Biochemist: The starting design is an 82-residue minibinder against a DUF4259 domain-containing protein. How does it sit?

Target: MGTWDIGPFDNDTAADWCGTLDDASLEARQGLVHDTLAGAVGTTDELDADVAAEAVAAAALVATQFPGGERAHPHYGPDEPLPDLTGLRALALQTLDRVVTEPSELLELWEESGEGNLWQSGIDRLRTVLAPTPPGEQLAPNLLPAAPVDAPGRPS

Starting design: SKWKERILKRAIYDAPKFPVLIELARAEGNREAERGGKRFLEALAEYLRTRDERVLDELIVLFRGFKARFLPPLYLARRRRQ

Here is the predicted structure of the unmutated complex.
């Protein structure tokens, strides 16, 4: 499997999988994305790197439909329209958790490469887009509490 | 097929990067990558002129092989597992 960068579409497995979405009817694409995510989550033995790479691409496509989601790669991502994928949000999060949890061949390969931290930071960006919004601060009816704690992570 | 057409589109999209990448391979002493990148550009030009399907098959192999050889970390780890 050719891989040239850390992004969800920066490999031949993800790009070929996007081709299968393009070949399917619009009506079938939601099911294909669902099945790819579920296949990764449902793997209790070692998760094959090709299955994981497709699942990361699938989660990235779900993330495109939420605020802060990055667009898919214009040439290595899908060419055809996607249906509503927002109902797959929780499954996509579970999928990303599974991909970075042993036993996972893709995780092992990235760790052996020495670029595992950079790759996982990309996974973490997808998780941030897909995660539920944290509860906001509430004003007490009596006294306003201390100022909020520091905001979560800033880009680096 | 549609698969070959998609890879050809990506190859055309990436082709303008190849002269710089070939010179980087040359500067690093990576003769195999240098030759592979040059052969890819020749095969792409030949295919666009002749539309010979055997040339298309070859250029796809050259295109994917060059990217794997030039960006080695994950490629090398996977090769060692074979």

Structural biologist: The structures and binding effects here, however plausible, are computed rather than measured. From binder helix 1, Arg6 and Lys9 pair with target aspartates, while Arg10, Tyr13 and Asp14 meet the target loop bearing His73, His75 and Tyr76. From helix 3, Arg64 pairs with target Asp12 and Asp16, and Lys67 and Leu71 rest against target Trp4. Each round is compared with the baseline, the best design so far.

Biochemist: The first round makes Lys67→Met and Pro73→Asn in helix 3. Lys67 also hydrogen-bonds to target Tyr76, and Pro73 grazes target Ser113 and Glu115. Do these substitutions make the binder less effective?

Structural biologist: No, it is predicted to be about equally effective, so the baseline stays. The pose shifts and Asn73 has no lasting contact. Met67 loses the hydrogen bond but still lies against target Trp4, which may be enough here.

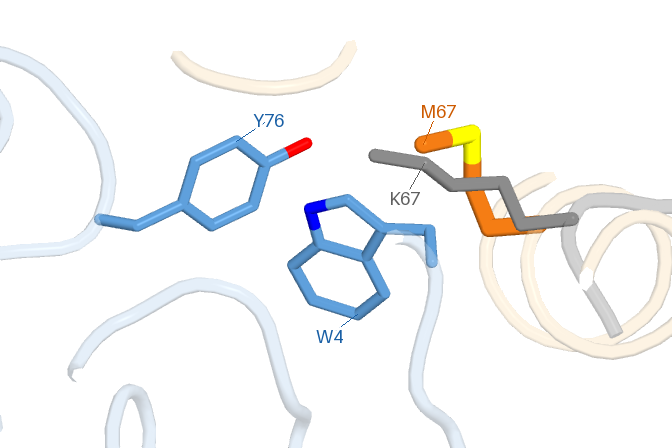
Lys67→Met beside target Trp4 and Tyr76, with the old side chain gray, the new one orange and target residues blue. These views use one predicted model apiece and draw its polar contacts as dashes; the text follows the consensus of the predictions, so the two can differ.

Biochemist: Binder Arg6 lies over target Gly19 and pairs with Asp23; binder Arg10 bonds to the target backbone at Ala15 and His75 and touches Tyr76. How do Arg6→Pro and Arg10→Pro look for binding?

Structural biologist: Poor; predicted binding deteriorates sharply, and no reliable pose emerges. Besides removing both charges, the prolines probably disrupt helix 1.

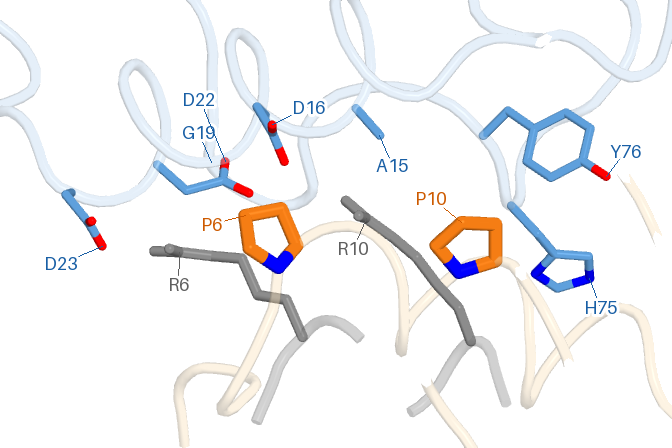
Arg6→Pro and Arg10→Pro with target Ala15, Gly19, Asp23, His75 and Tyr76.

Biochemist: Neither Ile7 in helix 1 nor Pro72 in helix 3 steadily touches the target. How does binding shift, if at all, with Ile7→Gln and Pro72→Gly?

Structural biologist: It shifts upward in the prediction, and both enter the baseline. Gln7 brushes target Asp16 and Gly72 target Thr3, while binder Arg10 releases target Ala15. Such faint contacts hardly explain the gain, and neither substitution can be credited alone.

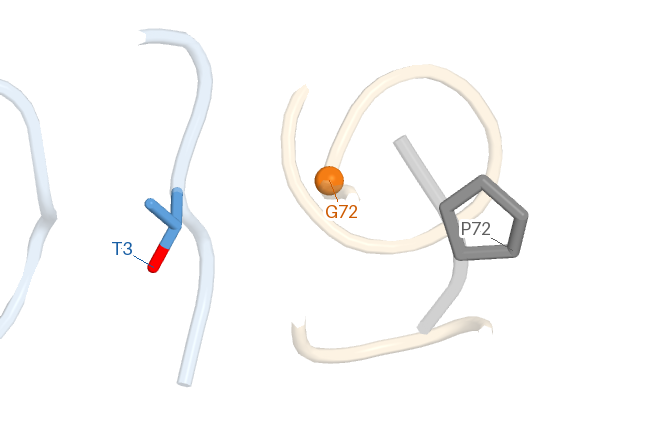
Pro72→Gly near target Thr3, with the old binder laid onto the new pose.

Biochemist: Binder Arg6 still meets target Gly19 and Asp23. True or false: Arg6→Ile would favor binding.

Structural biologist: False; it is predicted to disfavor binding strongly. The binder finds no convincing placement, probably because isoleucine lacks the reach and charge for this acidic patch.

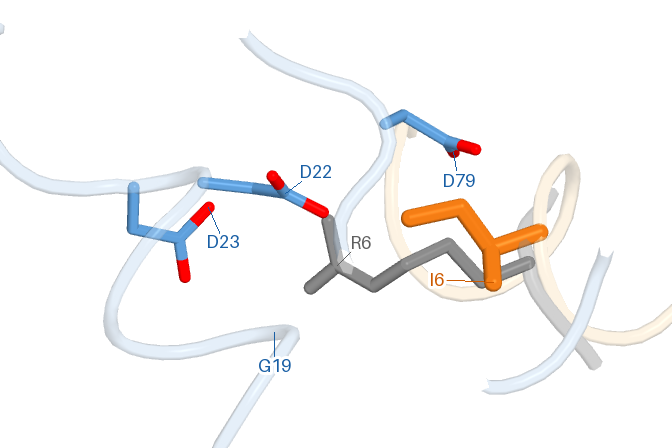
Arg6→Ile with target Gly19, Asp22, Asp23 and Asp79.

Biochemist: Binder Arg6 has those same partners, and Arg10 retains target His75 and Tyr76. Gain, loss or no change from Arg6→Asn with Arg10→Asp?

Structural biologist: A large predicted loss, without a dependable pose. Removing two positive charges and adding a negative one likely suits this acidic surface badly.

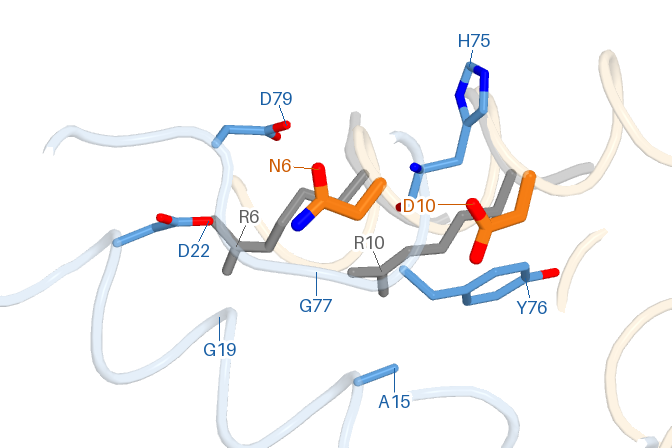
Arg6→Asn and Arg10→Asp laid onto the earlier pose, near target Ala15, Asp22, His75, Tyr76 and Asp79.

Biochemist: Take Arg10→Leu alone, replacing the arginine that bonds to target His75's backbone and leans on Tyr76. Does it render the binder less effective?

Structural biologist: No, far more effective by prediction, and it becomes the baseline. The pose shifts, with Leu10 nestling against target His75 and Tyr76. Binder Arg6 gives up target Asp23 but gains hydrogen bonds to the target backbone at Ala15, Tyr76 and Gly77. Leucine plausibly suits the two rings while leaving Arg6 room to settle.

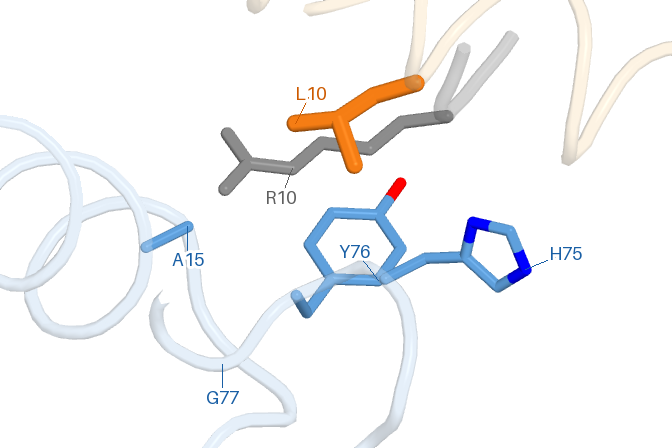
Arg10→Leu with target Ala15, His75, Tyr76 and Gly77.

Biochemist: In this baseline, Ala43 in helix 2 and Leu74 in helix 3 have no stable target contacts. How do Ala43→Val and Leu74→Gln look?

Structural biologist: Unremarkable, with predicted binding about unchanged, so neither is kept. Neither new side chain engages the target. Binder Asp14 and Lys17 pick up target Trp4, without evident benefit.

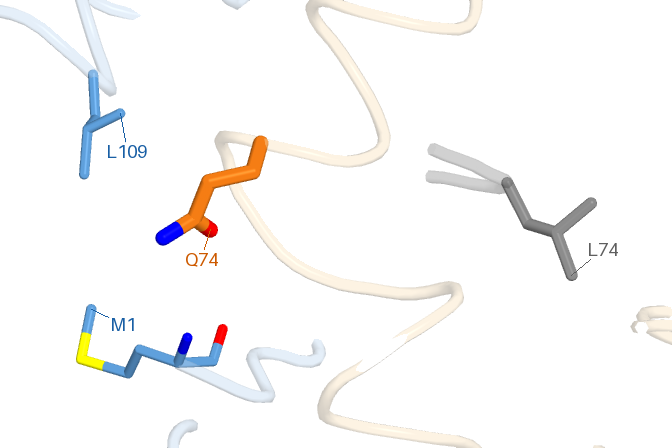
Leu74→Gln near target Met1 and Leu109, with the old binder laid onto the new pose.

Biochemist: Besides its backbone bonds, binder Arg6 now covers target Gly19 and forms salt bridges with Asp22 and Asp79. Can you tell me how binding shifts, if at all, with Arg6→Tyr?

Structural biologist: Predicted binding shifts steeply downward, leaving no trustworthy pose. A neutral ring presumably cannot reproduce arginine's network of salt bridges and hydrogen bonds.

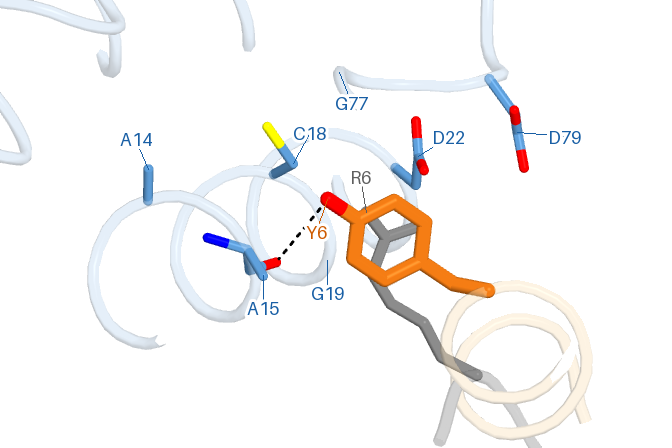
Arg6→Tyr with target Ala15, Gly19, Asp22, Gly77 and Asp79.

Biochemist: In helix 3, Arg64 touches target Asp12 and pairs with Asp16, while Tyr75 rests on target Asp5. True or false: Arg64→Glu with Tyr75→Glu would favor binding.

Structural biologist: False; it would heavily disfavor modelled binding. The pose moves, Glu64 disengages and Glu75 only skims target Met1. Binder Trp3 and Lys67 lose contacts too. The target's aspartates probably repel the added negative charge.

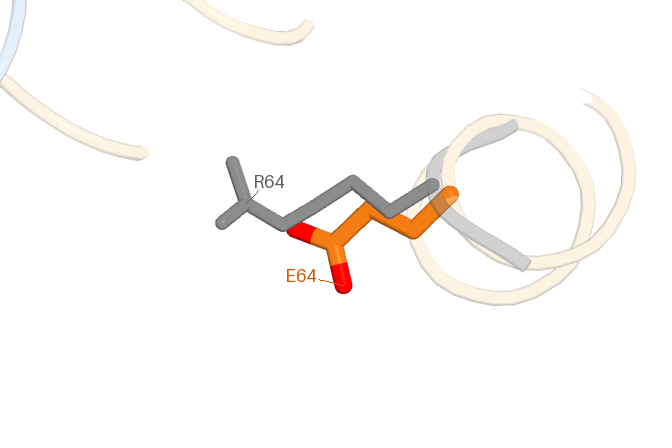
Arg64→Glu, with the old binder laid onto the new pose and no target residue close enough to draw.

Biochemist: Binder Gln7 lightly touches target Asp16. Gain, loss or no change from Gln7→Met?

Structural biologist: A large computed loss. Met7 keeps that light touch. Binder Lys67 loses its salt bridge to target Asp12, though binder Leu74 gains packing. A polar residue may sit better beside the aspartate, but the contacts don't explain so large a drop.

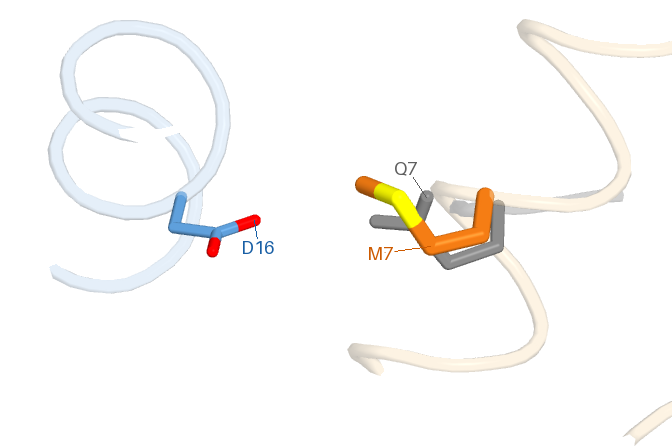
Gln7→Met beside target Asp16.

Biochemist: Binder Arg6 holds its network, and Lys9 shares target Asp79 with it. Do Arg6→Ile and Lys9→Tyr make the binder less effective?

Structural biologist: Yes, much less effective in the prediction, with no credible pose. Arg6→Ile alone has that effect on an earlier baseline, so this says little about Tyr9.

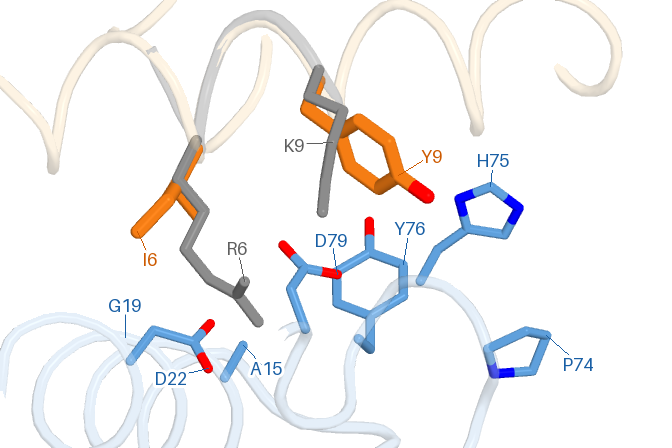
Arg6→Ile and Lys9→Tyr laid onto the earlier pose, near target Gly19, Asp22, His75 and Asp79.

Biochemist: Binder Asp14 touches and hydrogen-bonds to target Tyr76; Arg79 in helix 3 pairs with target Glu115. How do Asp14→Asn and Arg79→Trp look?

Structural biologist: Poor; expected binding deteriorates greatly. Asn14 keeps the hydrogen bond, but Trp79 finds no steady partner and binder Leu71 leaves target Trp4. The lost salt bridge may contribute, though neither substitution is isolated.

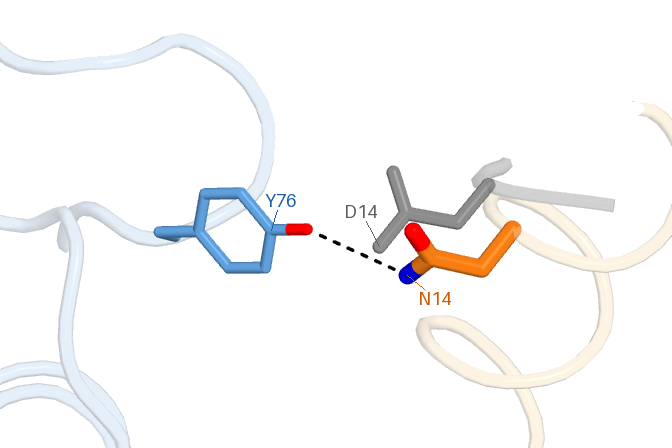
Asp14→Asn beside target Tyr76.

Biochemist: In helix 1, Lys2 grazes target Asp23 and Lys9 pairs with target Asp79. How does binding shift, if at all, with Lys2→Met and Lys9→Ile?

Structural biologist: Far downward, as modelled. Met2 still grazes its neighbor but Ile9 loses contact, and a new bond from binder Arg6 to target His75's backbone doesn't compensate. Reduced positive charge is a likely cause.

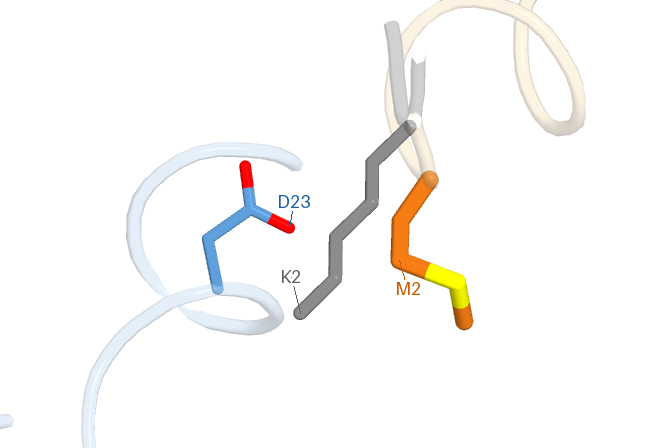
Lys2→Met beside target Asp23.

Biochemist: Lys2→Val and Arg6→Gly replace the lysine near target Asp23 and the arginine bridging target Asp22 and Asp79. True or false: they would favor binding.

Structural biologist: False; predicted binding is much worse, and the placement becomes uncertain. Glycine has no side chain to sustain the arginine's network, which could be reason enough.

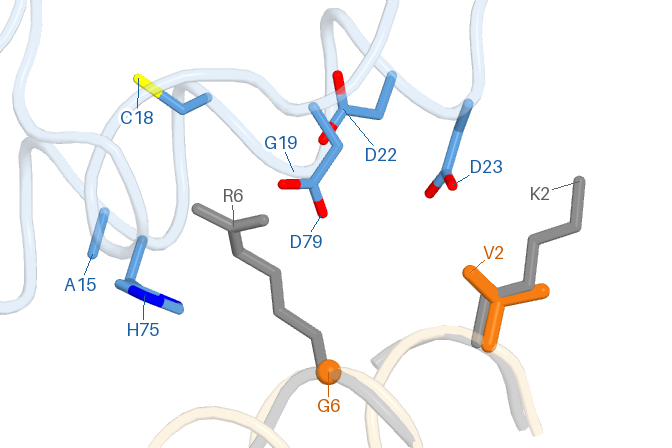
Lys2→Val and Arg6→Gly laid onto the earlier pose, near target Gly19, Asp22, Asp23 and Asp79.

Biochemist: Trp3 in helix 1 hydrogen-bonds to target Asp16, and binder Leu71 lies against target Trp4. Gain, loss or no change from Trp3→Tyr with Leu71→Ser?

Structural biologist: A heavy predicted loss. Tyr3 loses the bond, Ser71 meets target Gly2 instead of Trp4, and binder Arg64 slips off target Asp12. Either the missing bond or the lost hydrophobic packing could be responsible.

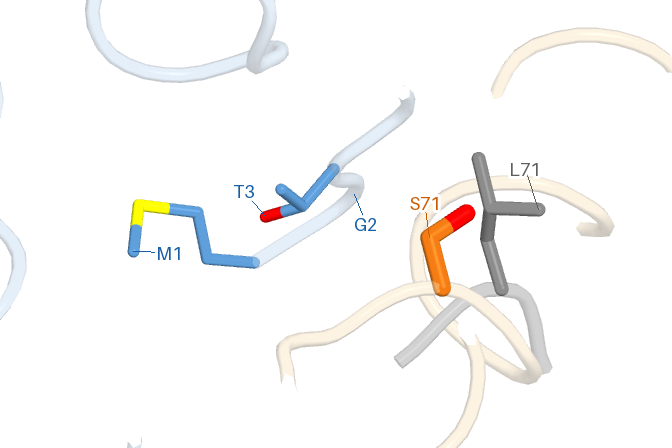
Leu71→Ser near target Met1, Gly2 and Thr3, with the old binder laid onto the new pose.

Biochemist: With binder Asp14 on target Tyr76 and Leu71 on target Trp4, do Asp14→Asn and Leu71→Gly render the binder less effective?

Structural biologist: Yes, far less effective, as computed. The pose shifts, Gly71 loses contact and binder Arg6 lifts off target Gly19. Asn14 keeps its hydrogen bond and, with binder Phe18 and Phe63, reaches target Trp4. These contacts may not replace leucine's, though Asn14 could carry its own cost.

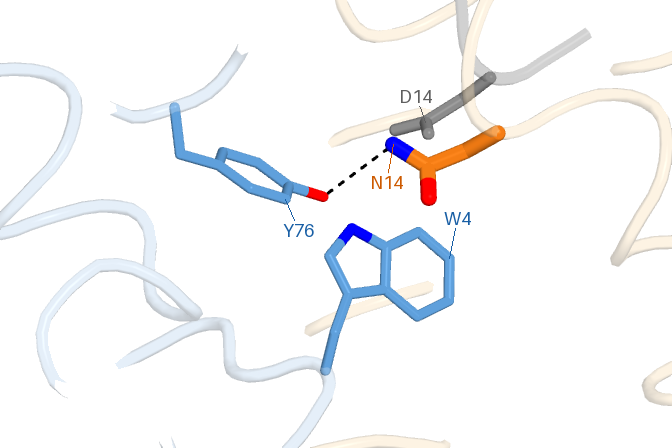
Asp14→Asn with target Trp4 and Tyr76.

Biochemist: In helix 3, Leu76 brushes target Glu115 and Arg78 has no regular target partner. How do Leu76→Ala and Arg78→Ala look?

Structural biologist: Promising: predicted binding improves, and both join the baseline. Neither alanine engages the target, but binder Tyr75 gains packing against target Trp4, and Arg79 a salt bridge to target Asp5. Small, helix-favoring residues may help their neighbors settle.

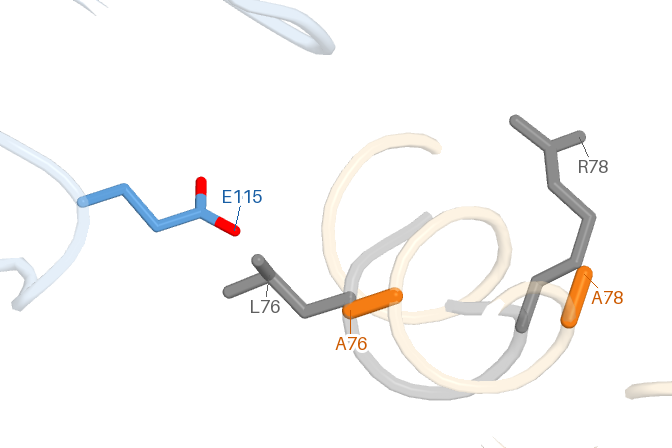
Leu76→Ala and Arg78→Ala near target Glu115.

Biochemist: Binder Arg64 still rests on target Asp12 and pairs with Asp16. How does binding shift, if at all, with Arg64→Ser?

Structural biologist: Sharply downward in the prediction, so arginine stays. Ser64 scarcely reaches target Asp12, and binder Lys67 loses its bond to target Tyr76. Together with the glutamate variant, this suggests the position needs a long, positive side chain.

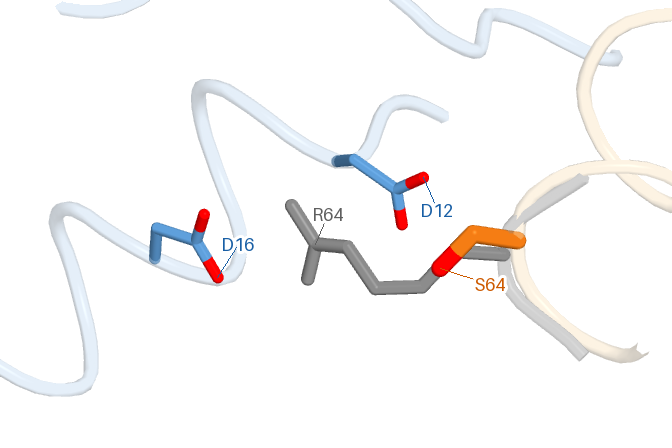
Arg64→Ser with target Asp12 and Asp16.

Biochemist: Which design comes out best overall?

Structural biologist: The one carrying Ile7→Gln, Arg10→Leu, Pro72→Gly, Leu76→Ala and Arg78→Ala. It is predicted to bind far better than the start, with a confidently modelled interface.

Final design: SKWKERQLKLAIYDAPKFPVLIELARAEGNREAERGGKRFLEALAEYLRTRDERVLDELIVLFRGFKARFLGPLYAAARRRQ

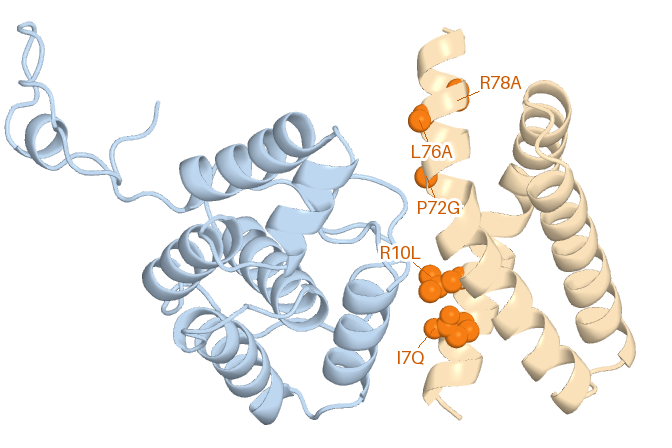
The whole final complex, target pale blue and binder pale orange, with side chains that differ from the start as orange spheres.

Biochemist: So what does this target want from a binder?

Structural biologist: The predictions favor long, positive side chains facing its acidic patches. The clearest cases are binder Arg6, which engages target Asp22, Asp79 and nearby backbone, and Arg64, at target Asp12 and Asp16. Binder Lys9 and Arg79 fit that pattern, though they change only alongside other residues.

They also favor packing against the target's rings. Leucine at binder position 10 does much better than arginine against target His75 and Tyr76, where binder Tyr13 and Asp14 also sit. Binder Lys67, Leu71 and Tyr75 cover target Trp4. Near target Asp16, the favored design has a hydrogen bond from Trp3 and glutamine at position 7, and it keeps small residues at 72, 76 and 78.

On these predictions, avoid replacing binder Arg6 or Arg64, or putting methionine at 7. The paired substitutions also argue against prolines within helix 1, new acidic residues facing the target's aspartates, and shrinking Leu71.